The target is a DNA transposition protein.

Target sequence: MPKHQRKRHREDPRQMALSFDAPPRVTPTEGLLAGLDIYVAGLVSRIVQDDARSQAEVAAAISAVLGDDVSVDMLYAYAAPAKTSHNISVARFLALIVATKRSDALDALVTRIGCRVLEGEEFVLAQLGHVQAEMRRLRAIERDLVGKAQPFEGRTA

Starting minibinder sequence: HHRIELNFVLVGQYDPDDPDFDVDALVDRIVAVLQDDDATAVVNSVLQTDDGYVFINLTIYLDSDDDQ

A model of the two together, with the target as the first chain:
Amino acid sequence: MPKHQRKRHREDPRQMALSFDAPPRVTPTEGLLAGLDIYVAGLVSRIVQDDARSQAEVAAAISAVLGDDVSVDMLYAYAAPAKTSHNISVARFLALIVATKRSDALDALVTRIGCRVLEGEEFVLAQLGHVQAEMRRLRAIERDLVGKAQPFEGRTA
Amino acid sequence: HHRIELNFVLVGQYDPDDPDFDVDALVDRIVAVLQDDDATAVVNSVLQTDDGYVFINLTIYLDSDDDQ
């Protein structure tokens, strides 16, 4: 029952468009890493532009997550694709995701490598799927053992 | 000073009939993207399902020691 909070991917205005759609296949070829830093800068820019807080407030929120000092000028540099010498670190990018709750931007990043992000209730649904698959496997083992034990059932111990 | 743990479950898709699909290669690409000097990615489990999904449970530790 996990999943009744599901938000369905429906018309909830506050729901991010976290999709369980089939992730695209990602070719791990040349060029993937070459464009990744520019792509990430675009994600940072979108997060900052879309957040209801000021950019200074977002920078302060990142700083609070990390216990570090991320200034608004640093945040602007991370969002600027022309500033390739100021690429955001993974740690600061993830802190931005946490501070803004923009898991859809993390989802966009991992989609380039063939994955999607699950969070919250979708995490519980994924765990339920794990359990259900394991139960099917265990039930198959049980059926096999019952069949092998059948000649011995009913015998006096 | 801080060590923050982030827990994510990622889902990938594969064709169950593709003998060339390599789940370890997928996991390696994920770790390569989500790890750097201040972010350590640990894969806790990987589950491949019969219907063509791979669920990857991972923890990312954000280290700001010294951070400075």
């Amino acid at each position: 029952m996990p999943k009744h909070q599901r938000k369905r991917h429906r018309e909830d205005p506050r729901q991010m468009a976290l999709s369980f759609d089939a992730p695209p296949r990602v070719t791990p070829t040349e060029g993937l890493l070459a464009g990744l830093d520019i792509y990430v800068a675009g994600l940072v820019s979108r997060i900052v532009q879309d957040d209801a807080r000021s950019q200074a407030e977002v920078a302060a929120a990142i700083s609070a997550v990390l216990g570090d000092d991320v200034s608004v000028d640093m945040l602007y540099a991370y969002a600027a694709p022309a500033k390739t010498s100021h690429n955001i670190s993974v740690a600061r990018f993830l802190a931005l995701i946490v501070a803004t709750k923009r898991s859809d931007a993390l989802d966009a990043l991992v989609t380039r490598i063939g994955c999607r992000v699950l969070e919250g209730e979708e995490f519980v649904l994924a765990q339920l799927g794990h359990v259900q698959a394991e139960m099917r496997r265990l039930r198959a083992i049980e059926r096999d053992l019952v069949g092998k034990a059948q000649p011995f059932e009913g015998r006096t111990a | 000073h801080h060590r923050i743990e982030l827990n994510f479950v990622l889902v990938g898709q594969y064709d169950p009939d593709d003998p060339d699909f390599d789940v370890d290669a997928l996991v390696d690409r994920i770790v390569a993207v989500l790890q750097d000097d201040d972010a350590t990615a640990v894969v806790n489990s990987v589950l491949q399902t019969d219907d063509g999904y791979v669920f990857i449970n991972l923890t990312i530790y954000l280290d700001s020691d010294d951070d400075q």

All structures and binding changes described here are computed predictions, not measurements.

Problem: Is Gly12Phe+Asp18Pro predicted to weaken or strengthen the starting binder's grip on the target?

Solution: It weakens the predicted grip, so the starting design remains the current lead. Binder Gly12, in the first strand, grazes target Pro23, Gly114 and Cys115, while binder loop residue Asp18 has no steady partner. The variant cannot be placed reliably. A ring may crowd the interface, or proline may strain the loop.

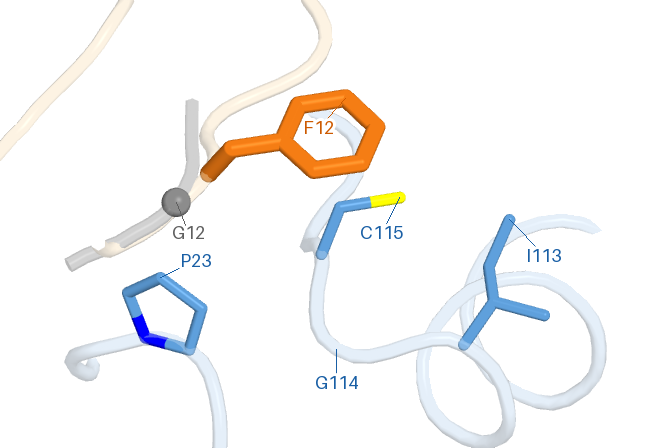
Gly12Phe near target Pro23, Gly114 and Cys115, with the old residue gray, the new one orange and the target's residues blue. Only one of the repeated predictions is pictured each time, with dashes for its possible hydrogen bonds; a bond that most other predictions lack is treated as absent in the text.

Problem: Could Gln35Met+Asp36Leu cost the binder some of its grip?

Solution: Yes, the modelled grip loosens sharply, and the binder's position becomes uncertain. In the current lead, loop residue Gln35 only brushes target Val90, but binder Asp36 rests against that valine and hydrogen-bonds to its backbone. A leucine side chain cannot make this bond, a likely cost, although neither substitution is tested alone.

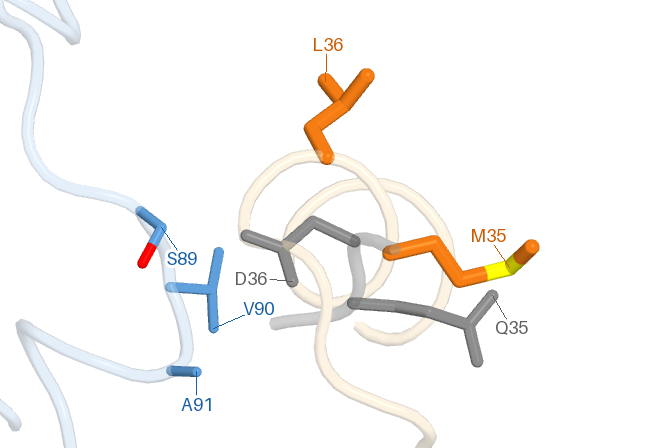
Gln35Met+Asp36Leu overlaid on the earlier pose, beside target Ser89, Val90 and Ala91.

Problem: Would the Leu10Met+Arg29Tyr variant outcompete the current lead for the target?

Solution: Plausibly not; they are predicted to be evenly matched, and a tie leaves the current lead in place. In the binder's first strand, Met10 keeps leucine's contacts with target Val110 and Val117 but loses Cys115. On the binder's helix, Tyr29 lies against target Pro28 and Leu32, where arginine only skims the surface. Loss and gain may cancel.

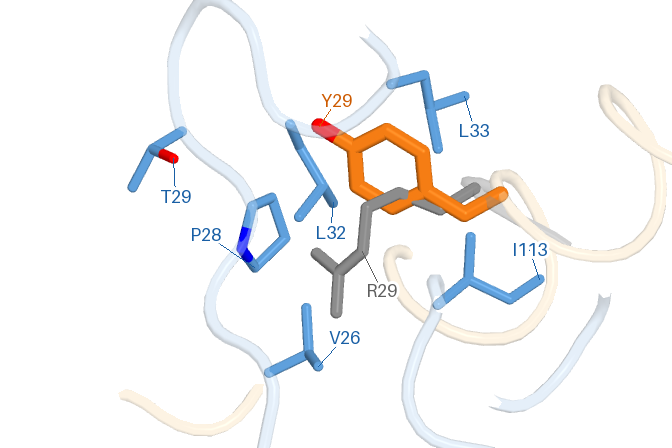
Arg29Tyr among target Val26, Pro28, Leu32 and Ile113.

Problem: Is Gln35Met+Phe55Met+Ile60Leu expected to increase affinity?

Solution: No; a large decrease is expected, with no dependable bound structure. In the current lead's third strand, Phe55 meets target Phe20, Leu118 and His130, and Ile60 meets target Leu94. Both replacements remain hydrophobic, so shape may matter here. Gln35Met, which also appears in the second trial, could share the blame.

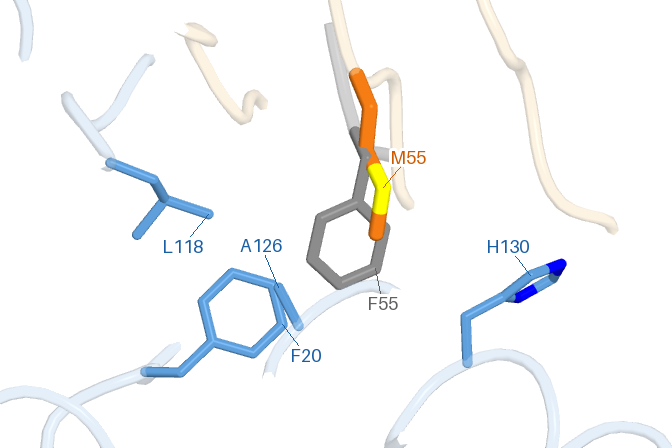
Phe55Met with target Phe20, Leu118, Ala126 and His130.

Problem: Does Arg29Lys+Phe55His+Ile60Val give better affinity than the current lead has?

Solution: No, predicted affinity is far poorer, and the new contacts are unresolved. Lysine preserves the charge at the lightly engaged binder position 29. Histidine makes the ring facing target Leu118 smaller and more polar, while valine shortens the reach toward target Leu94. Reduced hydrophobic packing is a plausible explanation.

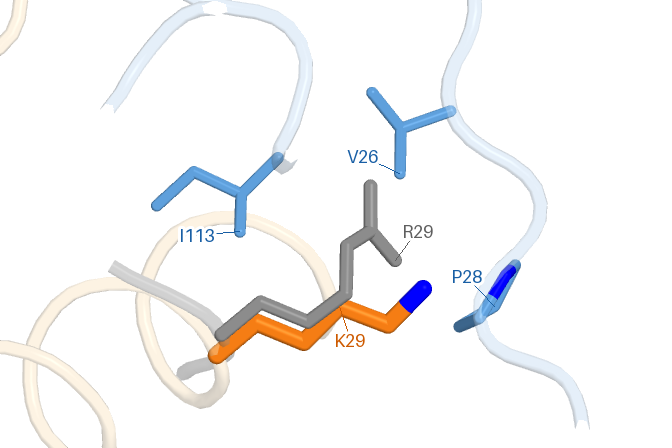
Arg29Lys overlaid on the earlier pose, near target Val26, Pro28 and Ile113.

Problem: Is it correct to say that the Gln13Ser+Ser64Ala variant outperforms the current lead in binding?

Solution: Yes, it is predicted to, and both substitutions are carried forward. Binder Gln13 leans on target Ala22 and Pro23; the shorter serine keeps the Pro23 contact and hydrogen-bonds to its backbone. Binder Ala64 gives up a hydrogen bond to the backbone of target Leu66, and binder Asp65 approaches the similarly charged target Asp68. The new bond may outweigh these costs, but the trial does not separate them.

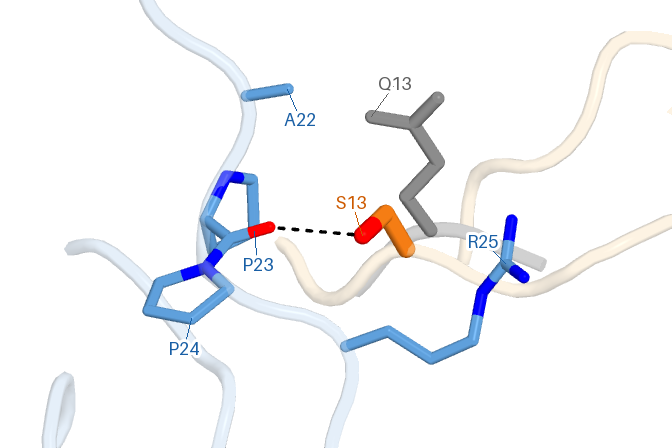
Gln13Ser beside target Ala22, Pro23, Pro24 and Arg25.

Problem: Does Val9Ile weaken or strengthen the binder's grip?

Solution: Neither; the predicted grip is essentially unchanged. Like valine, binder Ile9 touches target Leu118 and Phe123 and pairs its backbone with that of Leu118, a hydrogen bond that needs no particular side chain. Binder Val11 gains contact with target Pro23, and binder Asp65 leaves target Asp68, without evident benefit.

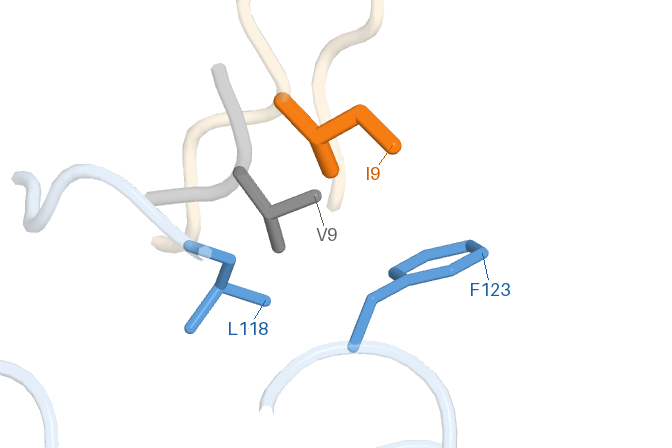
Val9Ile with target Leu118 and Phe123.

Problem: Could Ile30Val cost the binder some of its hold on the target?

Solution: No, the computed hold tightens greatly, and this variant becomes the current lead. On the binder's helix, Ile30 contacts target Ile113 and Cys115; valine, one carbon smaller, retains only Ile113. Binder Val11 also reaches target Pro23, but that happens in the previous trial with no gain. Valine may let the helix settle more comfortably, though the contacts do not explain so large an effect.

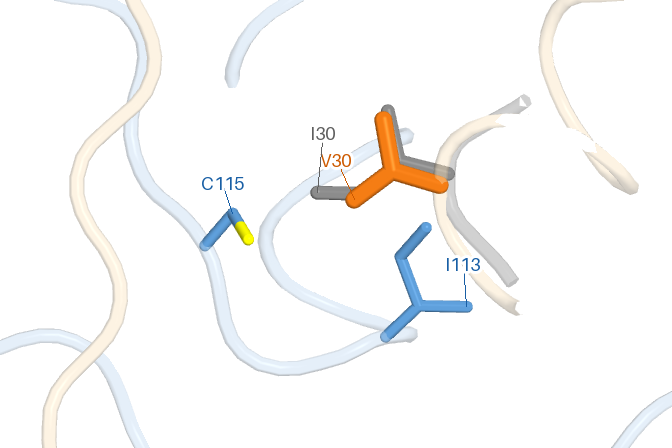
Ile30Val beside target Ile113 and Cys115.

Problem: Would the Val9Met+Ala64Ser variant outcompete the current lead?

Solution: Plausibly not; the predictions look evenly matched. Binder Met9 preserves the backbone bond to target Leu118 and the contact with Phe123, but trades packing against Leu118 for Gly120. Restored binder Ser64 does not recover its hydrogen bond. New contacts with target Gln127 and His130 may offset packing lost at target Leu18, Cys115 and Arg116.

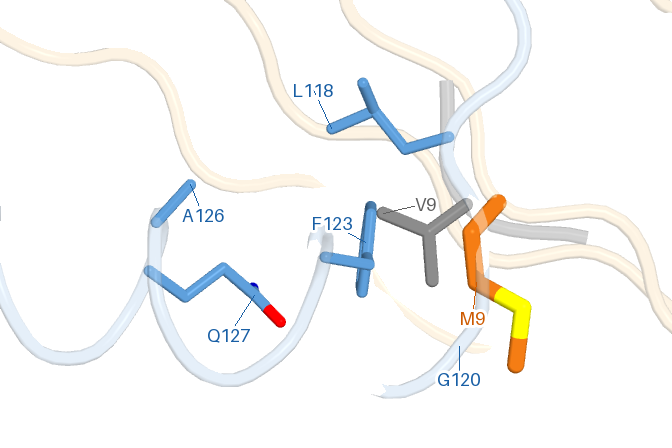
Val9Met among target Leu118, Gly120, Phe123 and Gln127.

Problem: Is Val9Met alone expected to increase affinity?

Solution: No; no appreciable change is expected, so valine stays. Methionine again lies against target Gly120 and Phe123 with the backbone bond intact. Binder Phe55 exchanges target Leu18 for Phe123 and Gln127, binder Leu10 loses target Cys115, and binder Asp50 nears the like charge of target Glu134. Position 9 seems to tolerate several hydrophobic shapes.

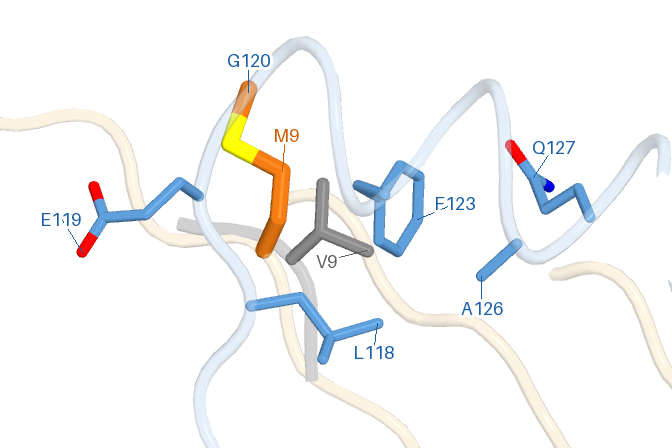
Val9Met with target Leu118, Glu119, Gly120 and Phe123.

Problem: Does Ile4Tyr+Asn7Leu+Asp18Tyr give better affinity than the current lead has?

Solution: No, computed affinity is much poorer, and no trustworthy arrangement emerges. Binder Ile4, in the first strand, nestles against target Val65 and Leu66, where a bulky ring with a polar tip may fit badly. Binder Asn7 only brushes target Phe123 and Gln127, and binder Asp18 lacks steady contact, but their replacements may also contribute.

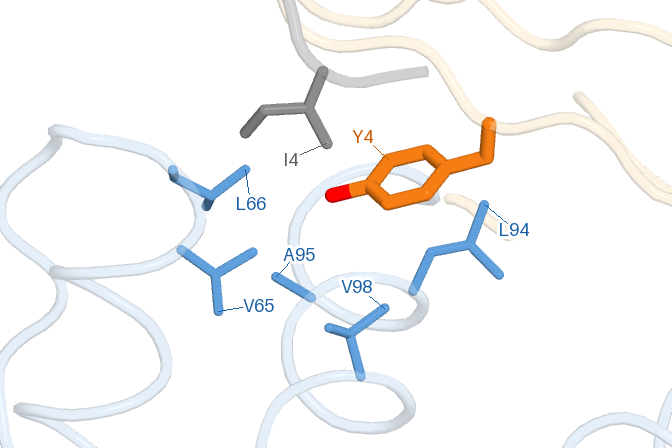
Ile4Tyr overlaid on the earlier pose, near target Val65, Leu66, Leu94 and Val98.

Problem: Is it fair to say that the Leu10Phe+Val30Ile+Asp36Glu variant outperforms the current lead?

Solution: No; it is predicted to underperform badly, with its placement in doubt. All three substitutions enlarge interface residues. Phenylalanine may crowd target Val110, Cys115 and Val117, isoleucine reverses the favorable trimming beside target Ile113, and glutamate may be too long to hydrogen-bond neatly to target Val90. Their individual shares are unknown.

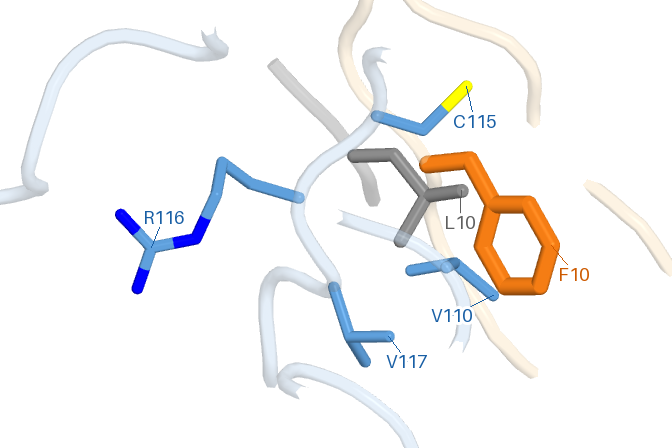
Leu10Phe with target Val110, Cys115, Arg116 and Val117.

Problem: Would Arg29Glu weaken or strengthen the grip?

Solution: It weakens the modelled grip. In the current lead, helix residue Arg29 now lies against target Leu32, whereas glutamate only grazes target Ile113. The shorter side chain may lack the reach for this nonpolar patch, which tyrosine also contacts in the third trial. The reversed charge could matter too.

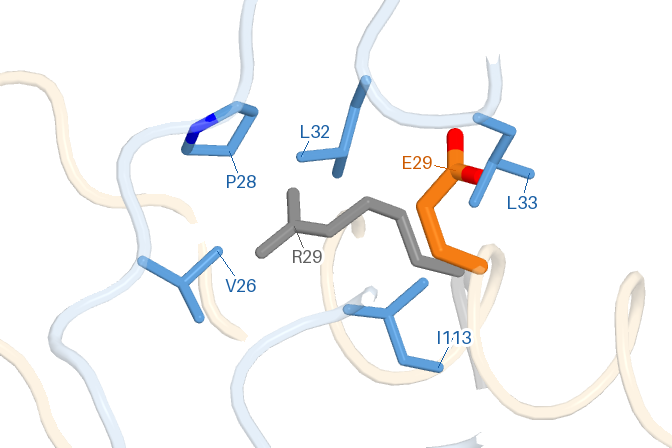
Arg29Glu near target Pro28, Leu32 and Ile113.

Problem: Could Phe8Lys+Leu62Phe cost the binder some of its grip?

Solution: Yes, the predicted grip loosens severely, leaving no credible binding geometry. Binder Phe8 sits against target Leu94 and Leu106, and binder Leu62 against target Leu66, Ala91 and Leu94. Both strand positions face nonpolar surroundings, where burying lysine's charge is probably costly and a ring at 62 may lack room.

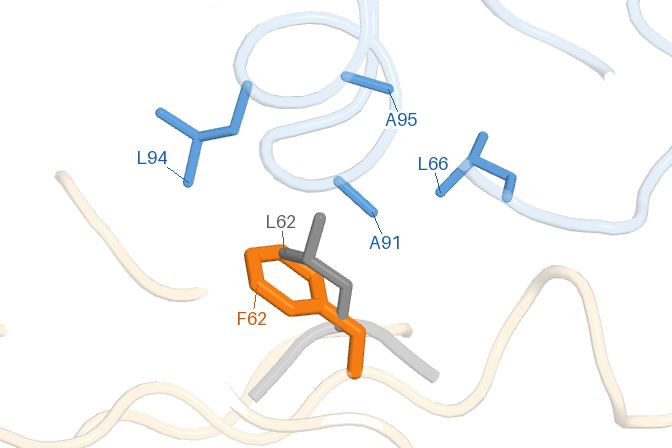
Leu62Phe overlaid on the earlier pose, among target Leu66, Ala91, Leu94 and Ala95.

Problem: Would the Ala39Glu variant outcompete the current lead?

Solution: No, it is predicted to lose by a wide margin. Ala39, in the binder's second strand, tucks its methyl group against target Val90 and Ala91. Glutamate keeps only the Val90 contact, and binder Phe55 parts from target Leu18. This snug, nonpolar spot appears ill suited to a longer, charged side chain.

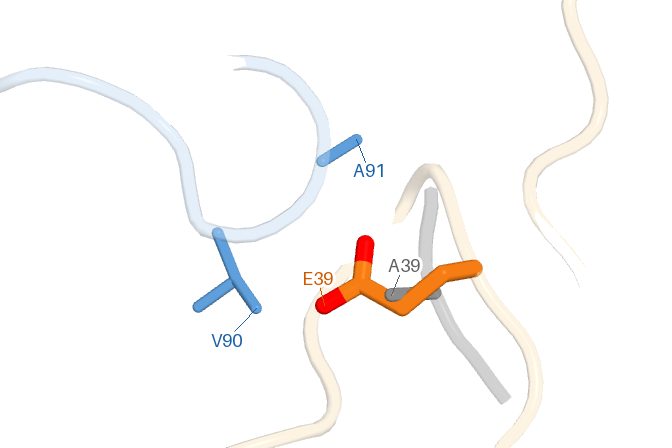
Ala39Glu beside target Val90 and Ala91.

Problem: Is His2Arg+Leu26Phe expected to increase affinity?

Solution: No; a decrease is expected. Binder loop residue His2 hydrogen-bonds to the backbone of target Leu66, whereas arginine merely skims target Val65 and Leu66. On the binder's helix, Phe26 engages target Cys115 more fully than leucine does, but binder Tyr53 loses target Phe20. The losses may outweigh the added packing.

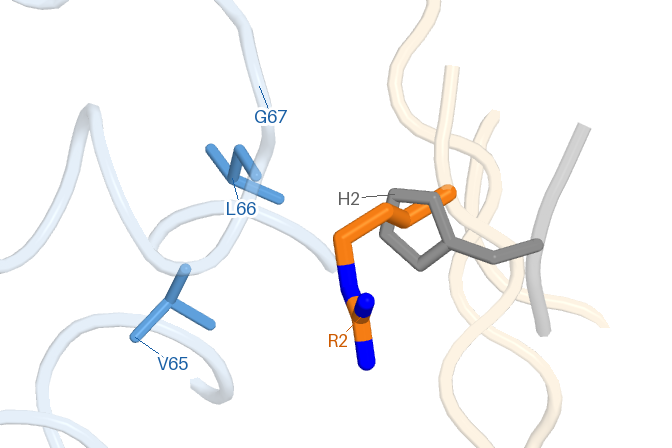
His2Arg with target Val65, Leu66 and Gly67.

Problem: Does Tyr53Phe give better affinity than the current lead has?

Solution: No, predicted affinity is about equal, and tyrosine stays. Either ring in the binder's third strand rests on target Phe20 and Pro23, suggesting that the hydroxyl group adds little here.

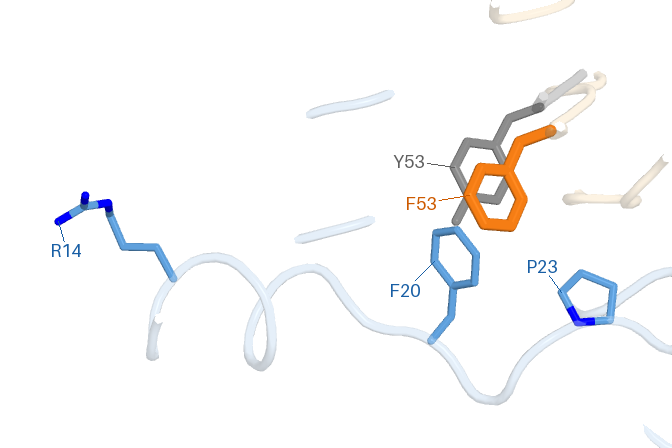
Tyr53Phe near target Arg14, Phe20 and Pro23.

Problem: Is it correct to say that the Phe8Tyr+Val9Met+Val33Leu variant outperforms the current lead?

Solution: Yes; predicted binding improves, and all three substitutions are kept. Binder Tyr8 retains target Leu106 but loses Leu94. Binder Met9 keeps valine's contacts and adds target Ala126 and Gln127, while Leu33 on the binder's helix adds target Val110 to Leu109 and Ile113. Elsewhere, binder Arg29 gains target Pro28 and binder Leu10 loses target Cys115. Broader packing may explain the gain. Since Val9Met alone is neutral, the benefit presumably requires at least one of its companions.

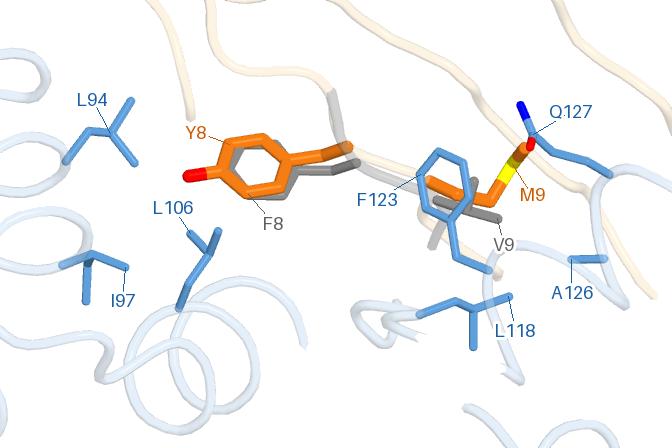
Phe8Tyr+Val9Met among target Leu94, Leu106, Leu118, Phe123, Ala126 and Gln127.

Problem: Does Tyr8Trp weaken or strengthen the binder's grip?

Solution: It greatly weakens the predicted grip, so tyrosine stays. Binder Tyr8 rests against target Leu106, while the tryptophan variant has no reliable placement. With phenylalanine and tyrosine both accommodated, the fused double ring is plausibly too large.

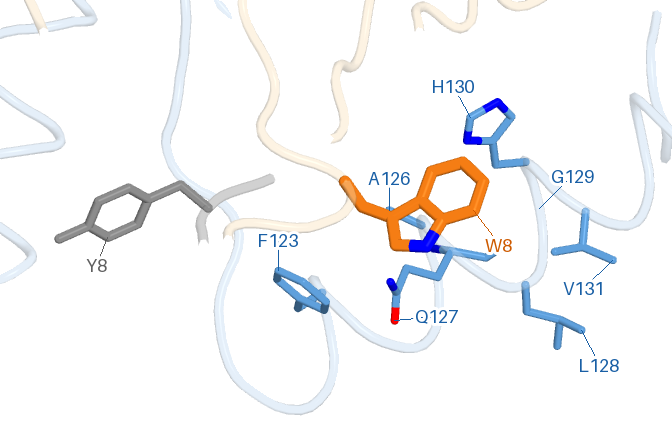
Tyr8Trp overlaid on the earlier pose, with target Phe123, Ala126, Gln127 and His130.

The best design overall carries Phe8Tyr+Val9Met+Gln13Ser+Ile30Val+Val33Leu+Ser64Ala. It is predicted to bind far better than the starting design, and its interface is modelled with confidence.

Final sequence: HHRIELNYMLVGSYDPDDPDFDVDALVDRVVALLQDDDATAVVNSVLQTDDGYVFINLTIYLDADDDQ

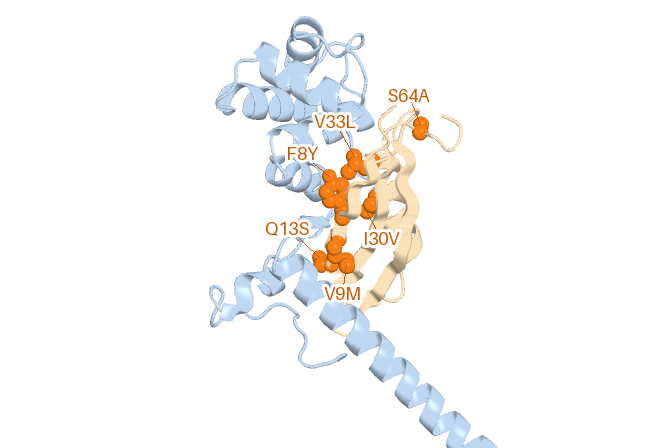
The final complex, with the target pale blue, the binder pale orange and side chains that differ from the start as orange spheres.

For this target, the predictions favor a binder strand whose positions 9 and 11 pair with the backbone of target Leu118 and Arg116. Hydrophobic packing surrounds this pairing: a single aromatic ring at binder position 8, valine, isoleucine or methionine at 9, and leucine or perhaps methionine at 10. Binder Ile4, Leu6, Ile60 and Leu62 cover the patch around target Val65 and Leu94, while rings at binder positions 53 and 55 meet target Pro23 and Leu118, respectively.

On the binder's helix, they favor valine over isoleucine at 30 and, in the combination tried, leucine at 33, both against target Ile113. Short polar side chains, binder Ser13 and Asp36, suit the backbone of target Pro23 and Val90, and a small alanine suits binder position 39.

The clearest things to avoid in these predictions are tryptophan at binder position 8 and glutamate at 29 or 39. Combined substitutions also caution, less directly, against charge at 8, rings at 4, 10, 12 or 62, and replacing binder Asp36 or Phe55.